Target, dTDP-4-dehydrorhamnose 3,5-epimerase from Alphaproteobacteria: MRAMPTAIPGVSILTLDNPPPQDERGQFMRLFCEREMQAAGIAFHTVQTSLSRNSAQGTLRGMHYQDIAAPEPKLVRCIRGAIYDVALDMRNGSPTFGKWEAVELNAENNRALFIDGGIAHGFLTLQDDAEVLYHMAGFYAPEHGRIVRWNDPRFAIRWPMPPRVISPRDASAPDYA

Starting minibinder: SIDPEVAAYVEEVERTGQATGDPALNDEIQQRLLRMIVESDNPEERELLMRMLNRVYKARRKQ

The predicted pose of the binder on its target:
Amino acid sequence: MRAMPTAIPGVSILTLDNPPPQDERGQFMRLFCEREMQAAGIAFHTVQTSLSRNSAQGTLRGMHYQDIAAPEPKLVRCIRGAIYDVALDMRNGSPTFGKWEAVELNAENNRALFIDGGIAHGFLTLQDDAEVLYHMAGFYAPEHGRIVRWNDPRFAIRWPMPPRVISPRDASAPDYA
Amino acid sequence: SIDPEVAAYVEEVERTGQATGDPALNDEIQQRLLRMIVESDNPEERELLMRMLNRVYKARRKQ
């Protein structure tokens, strides 16, 4: 497994060193290994794993993070279909505050996005029936949950299409002050 | 405007209903299409490019 840093410290694209082996039975893929993460320079201890199932192409979820009092580092994979996955640096005092990075994650490219604590995450599905697998290295703490609207002009995230499906909560988050 | 290599790839997918047998090439074309969509300010161009990307996704899912 190899970690490719982005322009945002704490945001890295993870790829497999070699294609997963394949034969007439199908394919075996190790999706998470603490030793492999550590060898790539990322200390990550999974405490929760979650699955997001998204019926329609153009489903947007985000932008979500937990503030630094309860950090929730994430490892994000698309295990079915494809997503446009976005990280937005919301860390106070960061030299990259307000910068964002985006990458296609899909079931064929075996990429994952590592997103450190205090960095907001969201995605837009590029296919119907997209499934997103999360490993979290922090527990859900709703009192520390923060939202940035997907189209907030302060951050000007560029999306491949407007959302066709979005929750009222994600759609109506106020402009960043 | 559309990169000739990308256009030729999509025309072949439209003709055959299949992506190439080369996963790295398929992934490269998808990334280039997605980048072109995101970087375009022209709504008609974005719609055309998105239709092209959708055709590639469809062909790959059938394989």

All structures and binding effects here were computed rather than measured, and experiments might show otherwise.

## Trial 1

Variant Q30->K/I37->A was predicted to be affinity-enhancing relative to the starting design and became the working design. Both substitutions lay in binder helix 2. Q30 had only grazed target E104 and N106, whereas the positively charged K30 formed a salt bridge with target E108. A37 still rested against target P160, and the binder gained a backbone hydrogen bond from E39 to target R158 and packing from M50 to target P160. Charge pairing, a closer fit around the proline, or both may have helped.

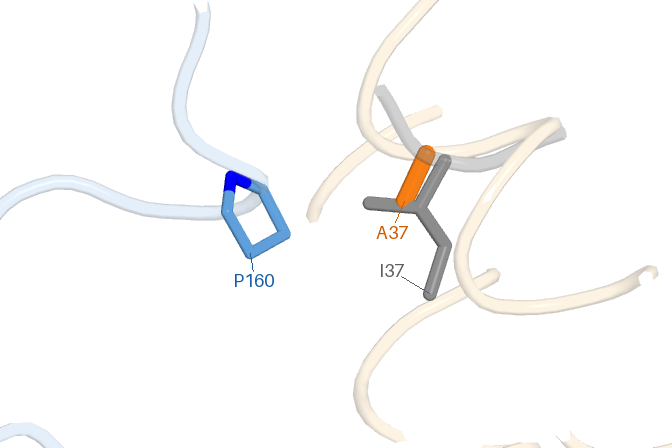
Binder I37->A beside target P160, with the old side chain in gray, the new one in orange and the target in blue. The close-ups each come from a single predicted structure, whose polar contacts are dashed; only those that persist from model to model count as bonds in the text.

## Trial 2

A37->N/N54->Y/Y57->L was predicted to be strongly unfavorable for binding and was discarded. The variant could not be placed reliably on the target, so its contacts were unknown. Possible causes included a polar asparagine facing target P160 and a bulky tyrosine in helix 3, where N54 had skimmed target L126. Leucine also lacked the hydroxyl of Y57, which had hydrogen-bonded to target E104.

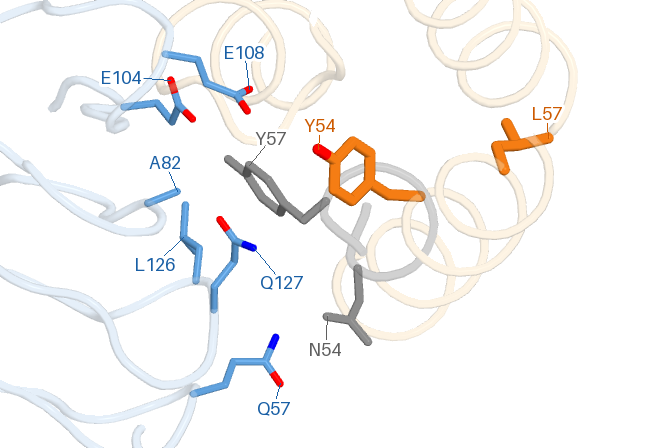
Y57->L and N54->Y, overlaid on the earlier pose near target Q57, E104, L126 and Q127.

## Trial 3

With L34->W/E39->W/M50->W in place, predicted binding was weaker than for the working design, which was retained. W34 kept the leucine's target partners (Y84, E104, L126 and P160), W39 exchanged the bond to target R158 for packing against target W100, and W50 extended to target L126 and M161. The binder shifted, however, separating A37 and V38 from target P160. The large rings probably made their new contacts at the expense of the existing fit.

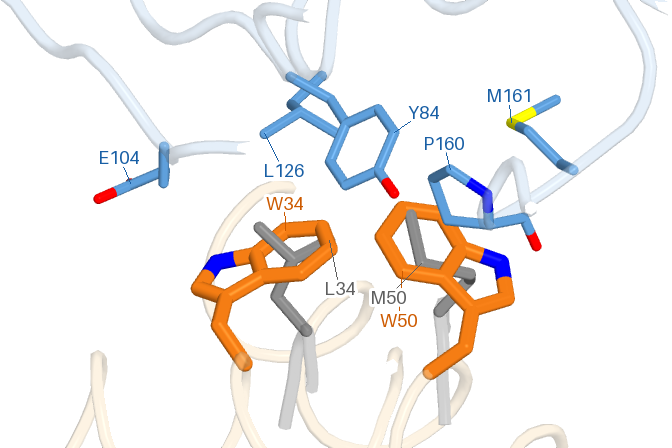
L34->W and M50->W with target Y84, E104, L126, P160 and M161.

## Trial 4

For D27->W/A37->G/R46->P, the prediction was greatly weakened binding, and the variant was dropped. No dependable complex emerged. In helix 2, tryptophan removed the charge that had paired D27 with target R111, and glycine removed the methyl group facing target P160. Glycine and the proline in helix 3 may also have destabilized their helices.

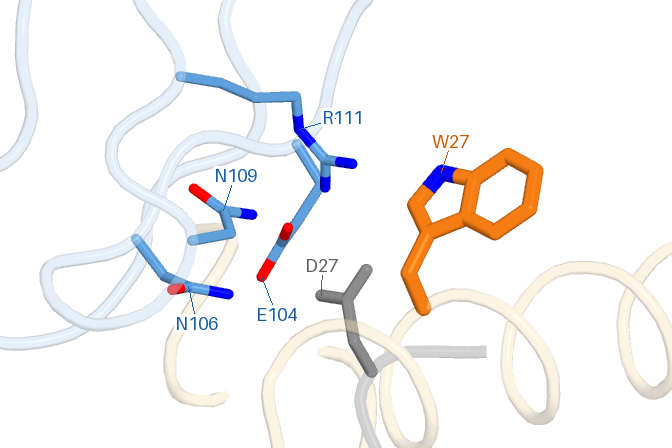
D27->W, overlaid on the earlier pose near target E104, N106, N109 and R111.

## Trial 5

The model output for D27->H/K30->N/L34->W was impaired binding, so the working design stood. H27 and N30 made only marginal contact, giving up salt bridges to target R111 and E108, respectively. W34 hydrogen-bonded to target E104 but lost the leucine's contact with target P160. Removing charge pairs from helix 2 plausibly contributed, as did a possible mismatch in size at position 34.

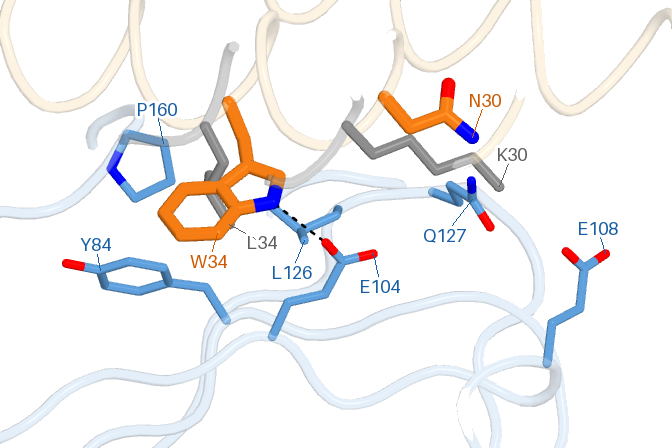
L34->W and K30->N with target Y84, E104, E108 and P160.

## Trial 6

Q31->S/Y57->L/K58->N moved predicted binding in neither direction and was not kept. S31, like the glutamine, stayed at the fringe of the interface. L57 lost the tyrosine's contacts with target A82 and E104 but still lay against target L126 and Q127, with a backbone hydrogen bond to the latter. N58 also bonded to target Q127, whereas K58 had no lasting partner. The gains and losses may have cancelled.

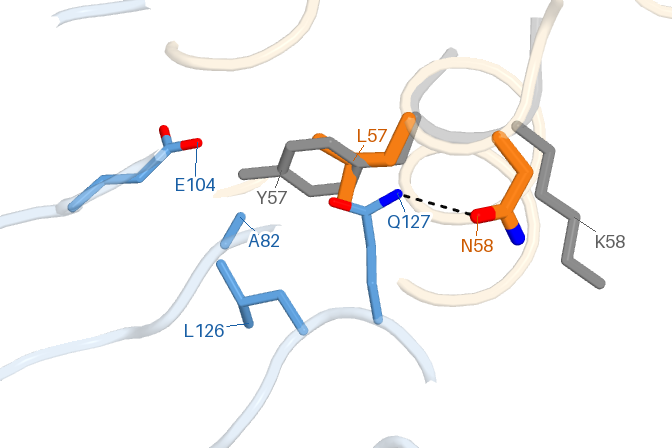
Y57->L and K58->N with target A82, E104, L126 and Q127.

## Trial 7

Variant E47->A/N54->T/K58->N was computed to be affinity-enhancing, and these helix 3 substitutions were carried forward. T54 packed against and hydrogen-bonded to target Q57, where N54 had merely brushed target L126. N58 settled against target Q127 and D128, bonding to the aspartate's backbone and side chain. Position 47 stayed out of steady contact. Short polar residues appeared to suit these target loops, although K58->N had brought no net gain in the combination of trial 6.

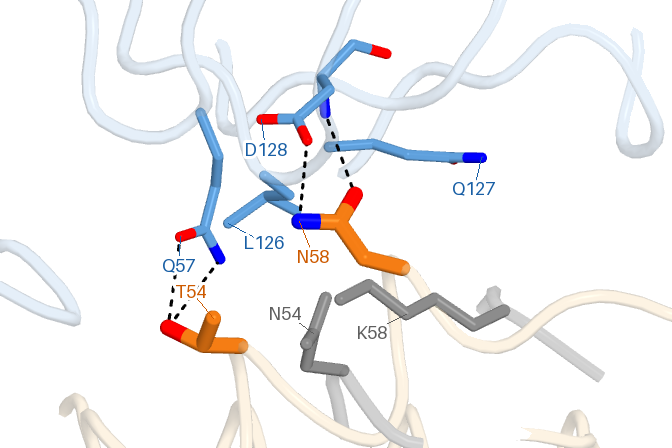
K58->N and N54->T with target Q57, L126, Q127 and D128.

## Trial 8

N26->Y/R51->K/Y57->L was predicted to be favorable for binding and entered the working design. Y26 scarcely reached target E108, and position 51 had no steady partner before or after. L57 packed against target L126 and Q127 but gave up the tyrosine's contacts with target A82 and E104. Binder K30 now formed a salt bridge with that glutamate, suggesting that the smaller residue had freed it for a charged partner. Given trials 2 and 6, any benefit of leucine probably depended on the surrounding sequence.

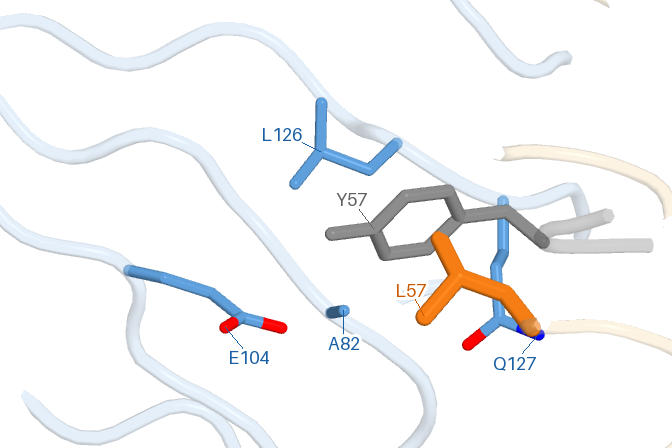
Y57->L with target A82, E104, L126 and Q127.

## Trial 9

With K30->R/R46->W/R61->N in place, modelled binding was far weaker, and the working design was unchanged. R30 preserved the salt bridge to target E104, though binder Q31 lost its hydrogen bond there. W46 lay against target P162 instead of P160. Near the end of helix 3, N61 lost the arginine's hydrogen bonds to the backbone of target D128 and D129. Those bonds may have mattered more than relief from the like charge of nearby target R80.

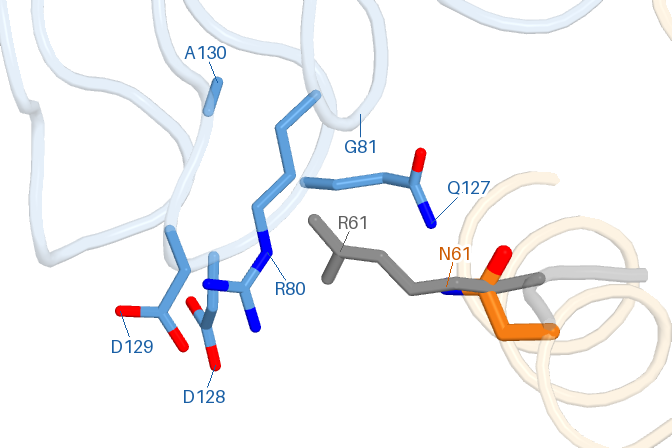
R61->N with target R80, Q127, D128 and D129.

## Trial 10

For D41->S/L57->M/R60->I, the computed result was weakened binding, and none of the substitutions was kept. D41, in the loop between binder helices 2 and 3, had formed a salt bridge with target R158, and R60 in helix 3 had formed one with target E108. Neither replacement held a contact. M57 retained the leucine's packing but not its backbone bond to target Q127. The missing charge pairs were a likely cause.

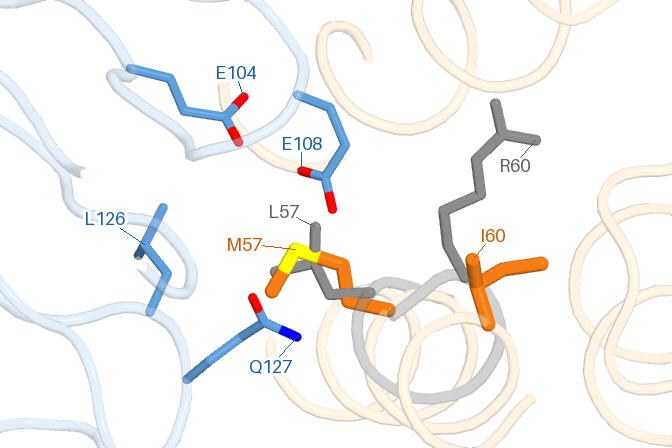
L57->M and R60->I with target E104, E108, L126 and Q127.

## Trial 11

The model output for A37->I/E39->Q/R46->V was severely impaired binding, and the variant was set aside. Its position on the target was too uncertain to assign contacts. Binder A37 and R46 had both touched target P160, and E39 had bonded through the backbone to target R158. Beta-branched residues may have fitted poorly around the proline, but I37 had been accommodated in the starting design, so its size alone was an incomplete explanation.

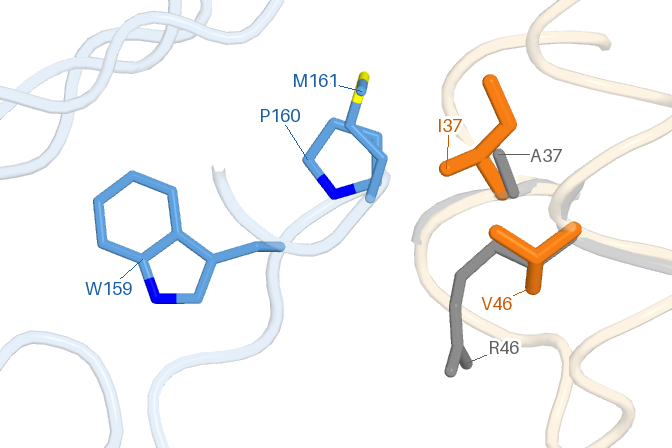
A37->I and R46->V, overlaid on the earlier pose near target W159, P160 and M161.

## Trial 12

V38->I/E39->R/L57->V sent predicted binding sharply downward and was rejected. I38 kept the valine's packing against target Y84 and P160 but not R158, and the shorter V57 lost target L126 and the backbone bond to target Q127. R39 preserved the backbone bond to target R158 while bringing a positive charge near it. Poorer packing in both helices and charge repulsion could each have contributed.

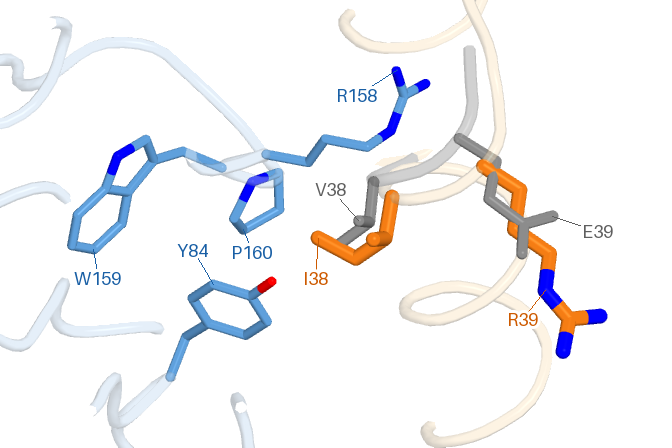
V38->I and E39->R with target Y84, R158, W159 and P160.

## Trial 13

Variant A37->G/D41->K/N58->L was predicted to be strongly affinity-lowering and was not adopted. With no reliable bound arrangement, causes could only be inferred from the old contacts. Glycine removed the side chain facing target P160, lysine reversed the charge paired with target R158, and the leucine side chain could not hydrogen-bond to target Q127.

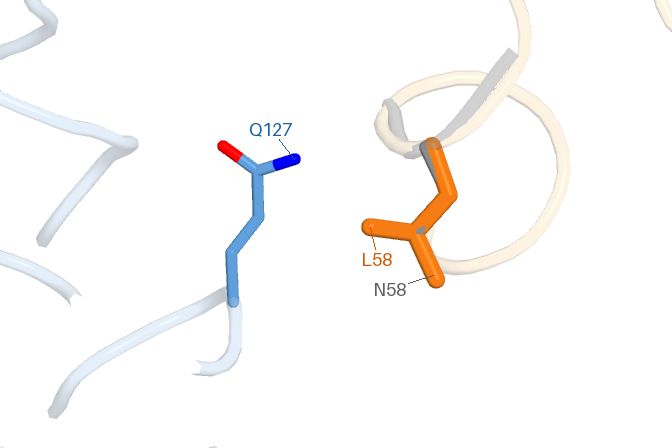
N58->L, overlaid on the earlier pose near target Q127.

## Trial 14

Q31->Y/T54->Q/L57->E was modelled as highly unfavorable for binding and was discarded. The prediction did not settle on a trustworthy placement. E57 would have set a charge against nonpolar target L126, close to acidic target E104. The larger Y31 and Q54 might also have disrupted their predecessors' hydrogen bonds to target E104 and Q57, respectively.

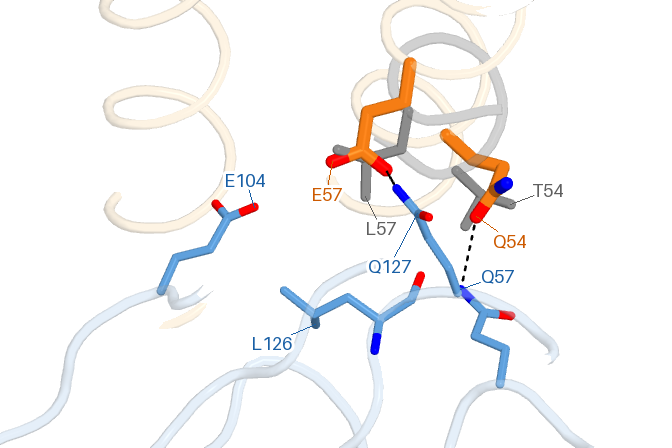
L57->E and T54->Q, overlaid on the earlier pose near target Q57, E104, L126 and Q127.

## Trial 15

With A19->V/T20->S/S40->T in place, predicted binding was stronger, and this variant became the working design. All three substitutions lay in binder loops. Positions 19 and 20 had no persistent target contact before or after, and T40 kept the serine's backbone hydrogen bond to target R158. Binder R60 gained packing against target E108, but the contacts did not clearly explain the improvement.

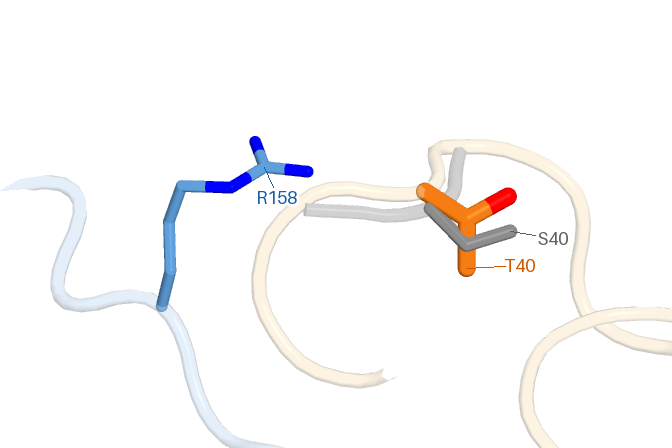
S40->T beside target R158.

## Trial 16

For S1->G/L33->I/R46->Q, the prediction was essentially unchanged binding, and the working design was retained. Positions 1 and 33 remained without target partners. Q46 removed a positive charge near target R158, hydrogen-bonded to the backbone of target W159 and P160, and packed against target P160 and M161. Arginine thus seemed replaceable here, although the added contacts brought no evident gain.

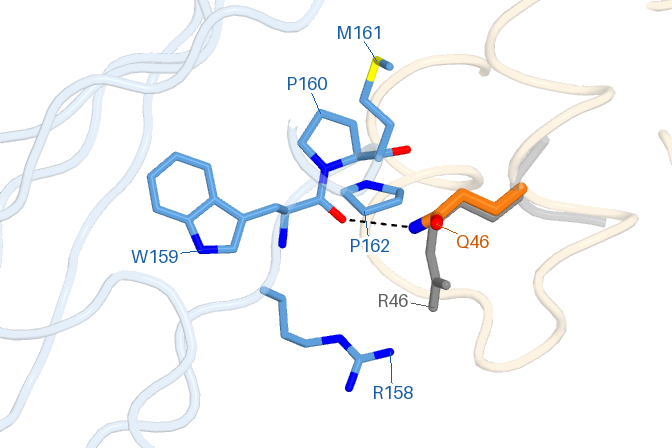
R46->Q with target R158, W159, P160 and M161.

## Trial 17

The model output for K30->R/E39->I/R61->Y was impaired binding, and the variant was dropped. R30 kept the salt bridge to target E104, and I39 kept the backbone bond to target R158. Y61 only grazed target G81 and Q127, losing the bonds to the backbone of target D128 and D129. This echoed trial 9, but both variants also carried K30->R and lost the bond from binder Q31 to target E104, so position 61 could not be singled out.

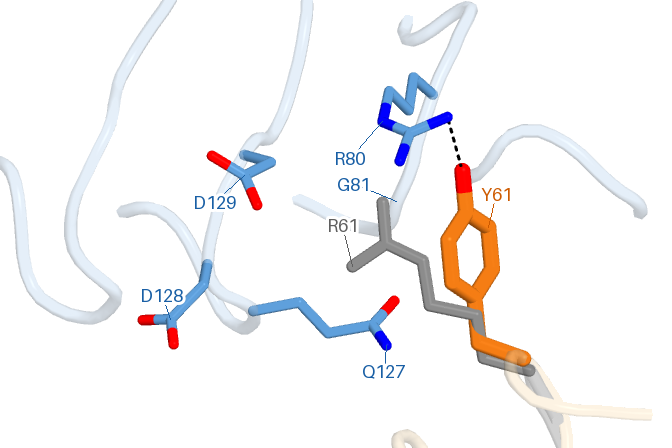
R61->Y with target G81, Q127, D128 and D129.

## Trial 18

K30->R/A37->D/N58->F shifted predicted binding steeply downward and was not carried forward. No credible docking was obtained. Aspartate at position 37 would probably have buried a charge against target P160, and phenylalanine replaced the amide that had bonded to target Q127 with a bulky ring. R30, which had paired with target E104 in other variants, seemed a less likely cause.

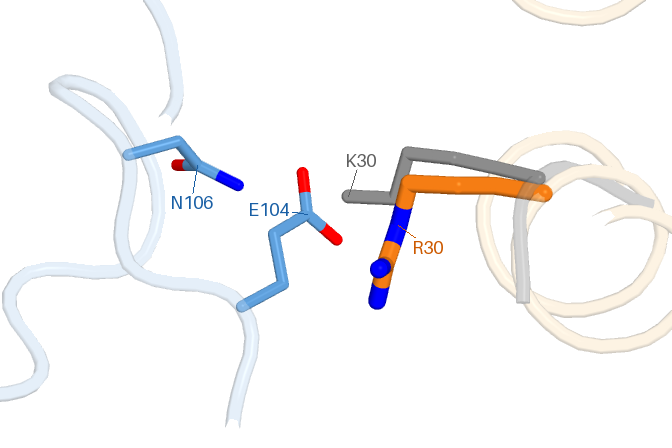
K30->R, overlaid on the earlier pose near target E104 and N106.

## Trial 19

Variant R46->W/M50->F was computed to be affinity-lowering and was rejected. R46 and M50 had both rested against target P160, whereas the aromatic replacements lay against target M161 and P162, with W46 also bonding to the backbone of target W159. Farther along helix 3, T54 lost its bond to target Q57, and N58 switched from target Q127 to target Q57. The rings may have nudged the helix away from its better polar pairings.

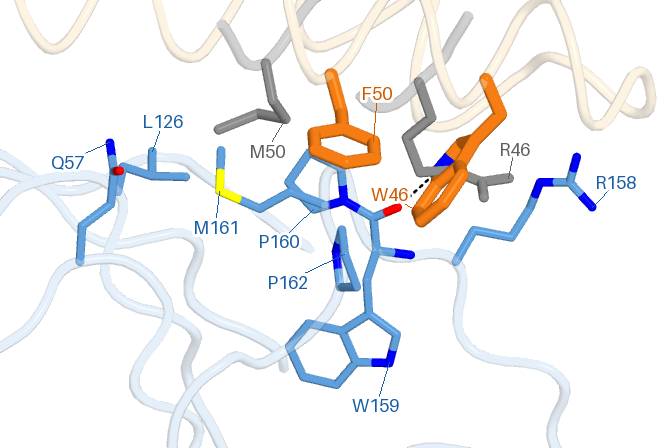
R46->W and M50->F with target Q57, W159, P160, M161 and P162.

## Final design and target preferences

The best design came from trial 15, combined the substitutions of trials 1, 7, 8 and 15, and was predicted to bind far better than the starting design, with a confidently modelled interface.

Final sequence: SIDPEVAAYVEEVERTGQVSGDPALYDEIKQRLLRMAVETDNPEERALLMKMLTRVLNARRKQ

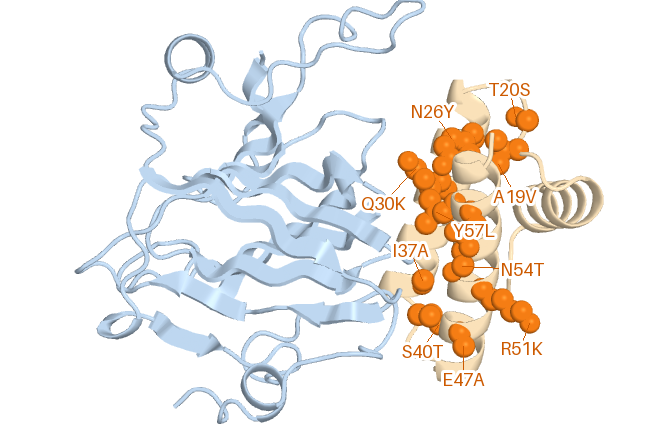
The final complex, with the target in pale blue, the binder in pale orange and side chains that differ from the start as orange spheres.

Because substitutions were always made in groups, preferences at single positions remained inferences. The predictions favored modestly sized nonpolar residues around target Y84 and P160, supplied by binder L34, A37, V38 and M50, and leucine at binder position 57 against target L126 and Q127. Around this core they favored complementary charges: binder K30 with target E104, binder D41 with target R158, and binder R60 with target E108. Hydrogen bonds completed the interface, from binder Q31, T54 and N58 to target E104, Q57 and Q127, respectively, from the long binder R61 to the backbone of target D128 and D129, and through the backbone between binder residues 38 to 40 and target R158. Binder position 46 accepted arginine or glutamine.

The predictions disfavored variants with large aromatic residues at binder positions 34, 46 or 50, even when these added contacts. They likewise disfavored those that replaced A37, put a nonpolar residue at 58, put valine, methionine or glutamate at 57, or gave up the charged side chains at 41, 60 or 61.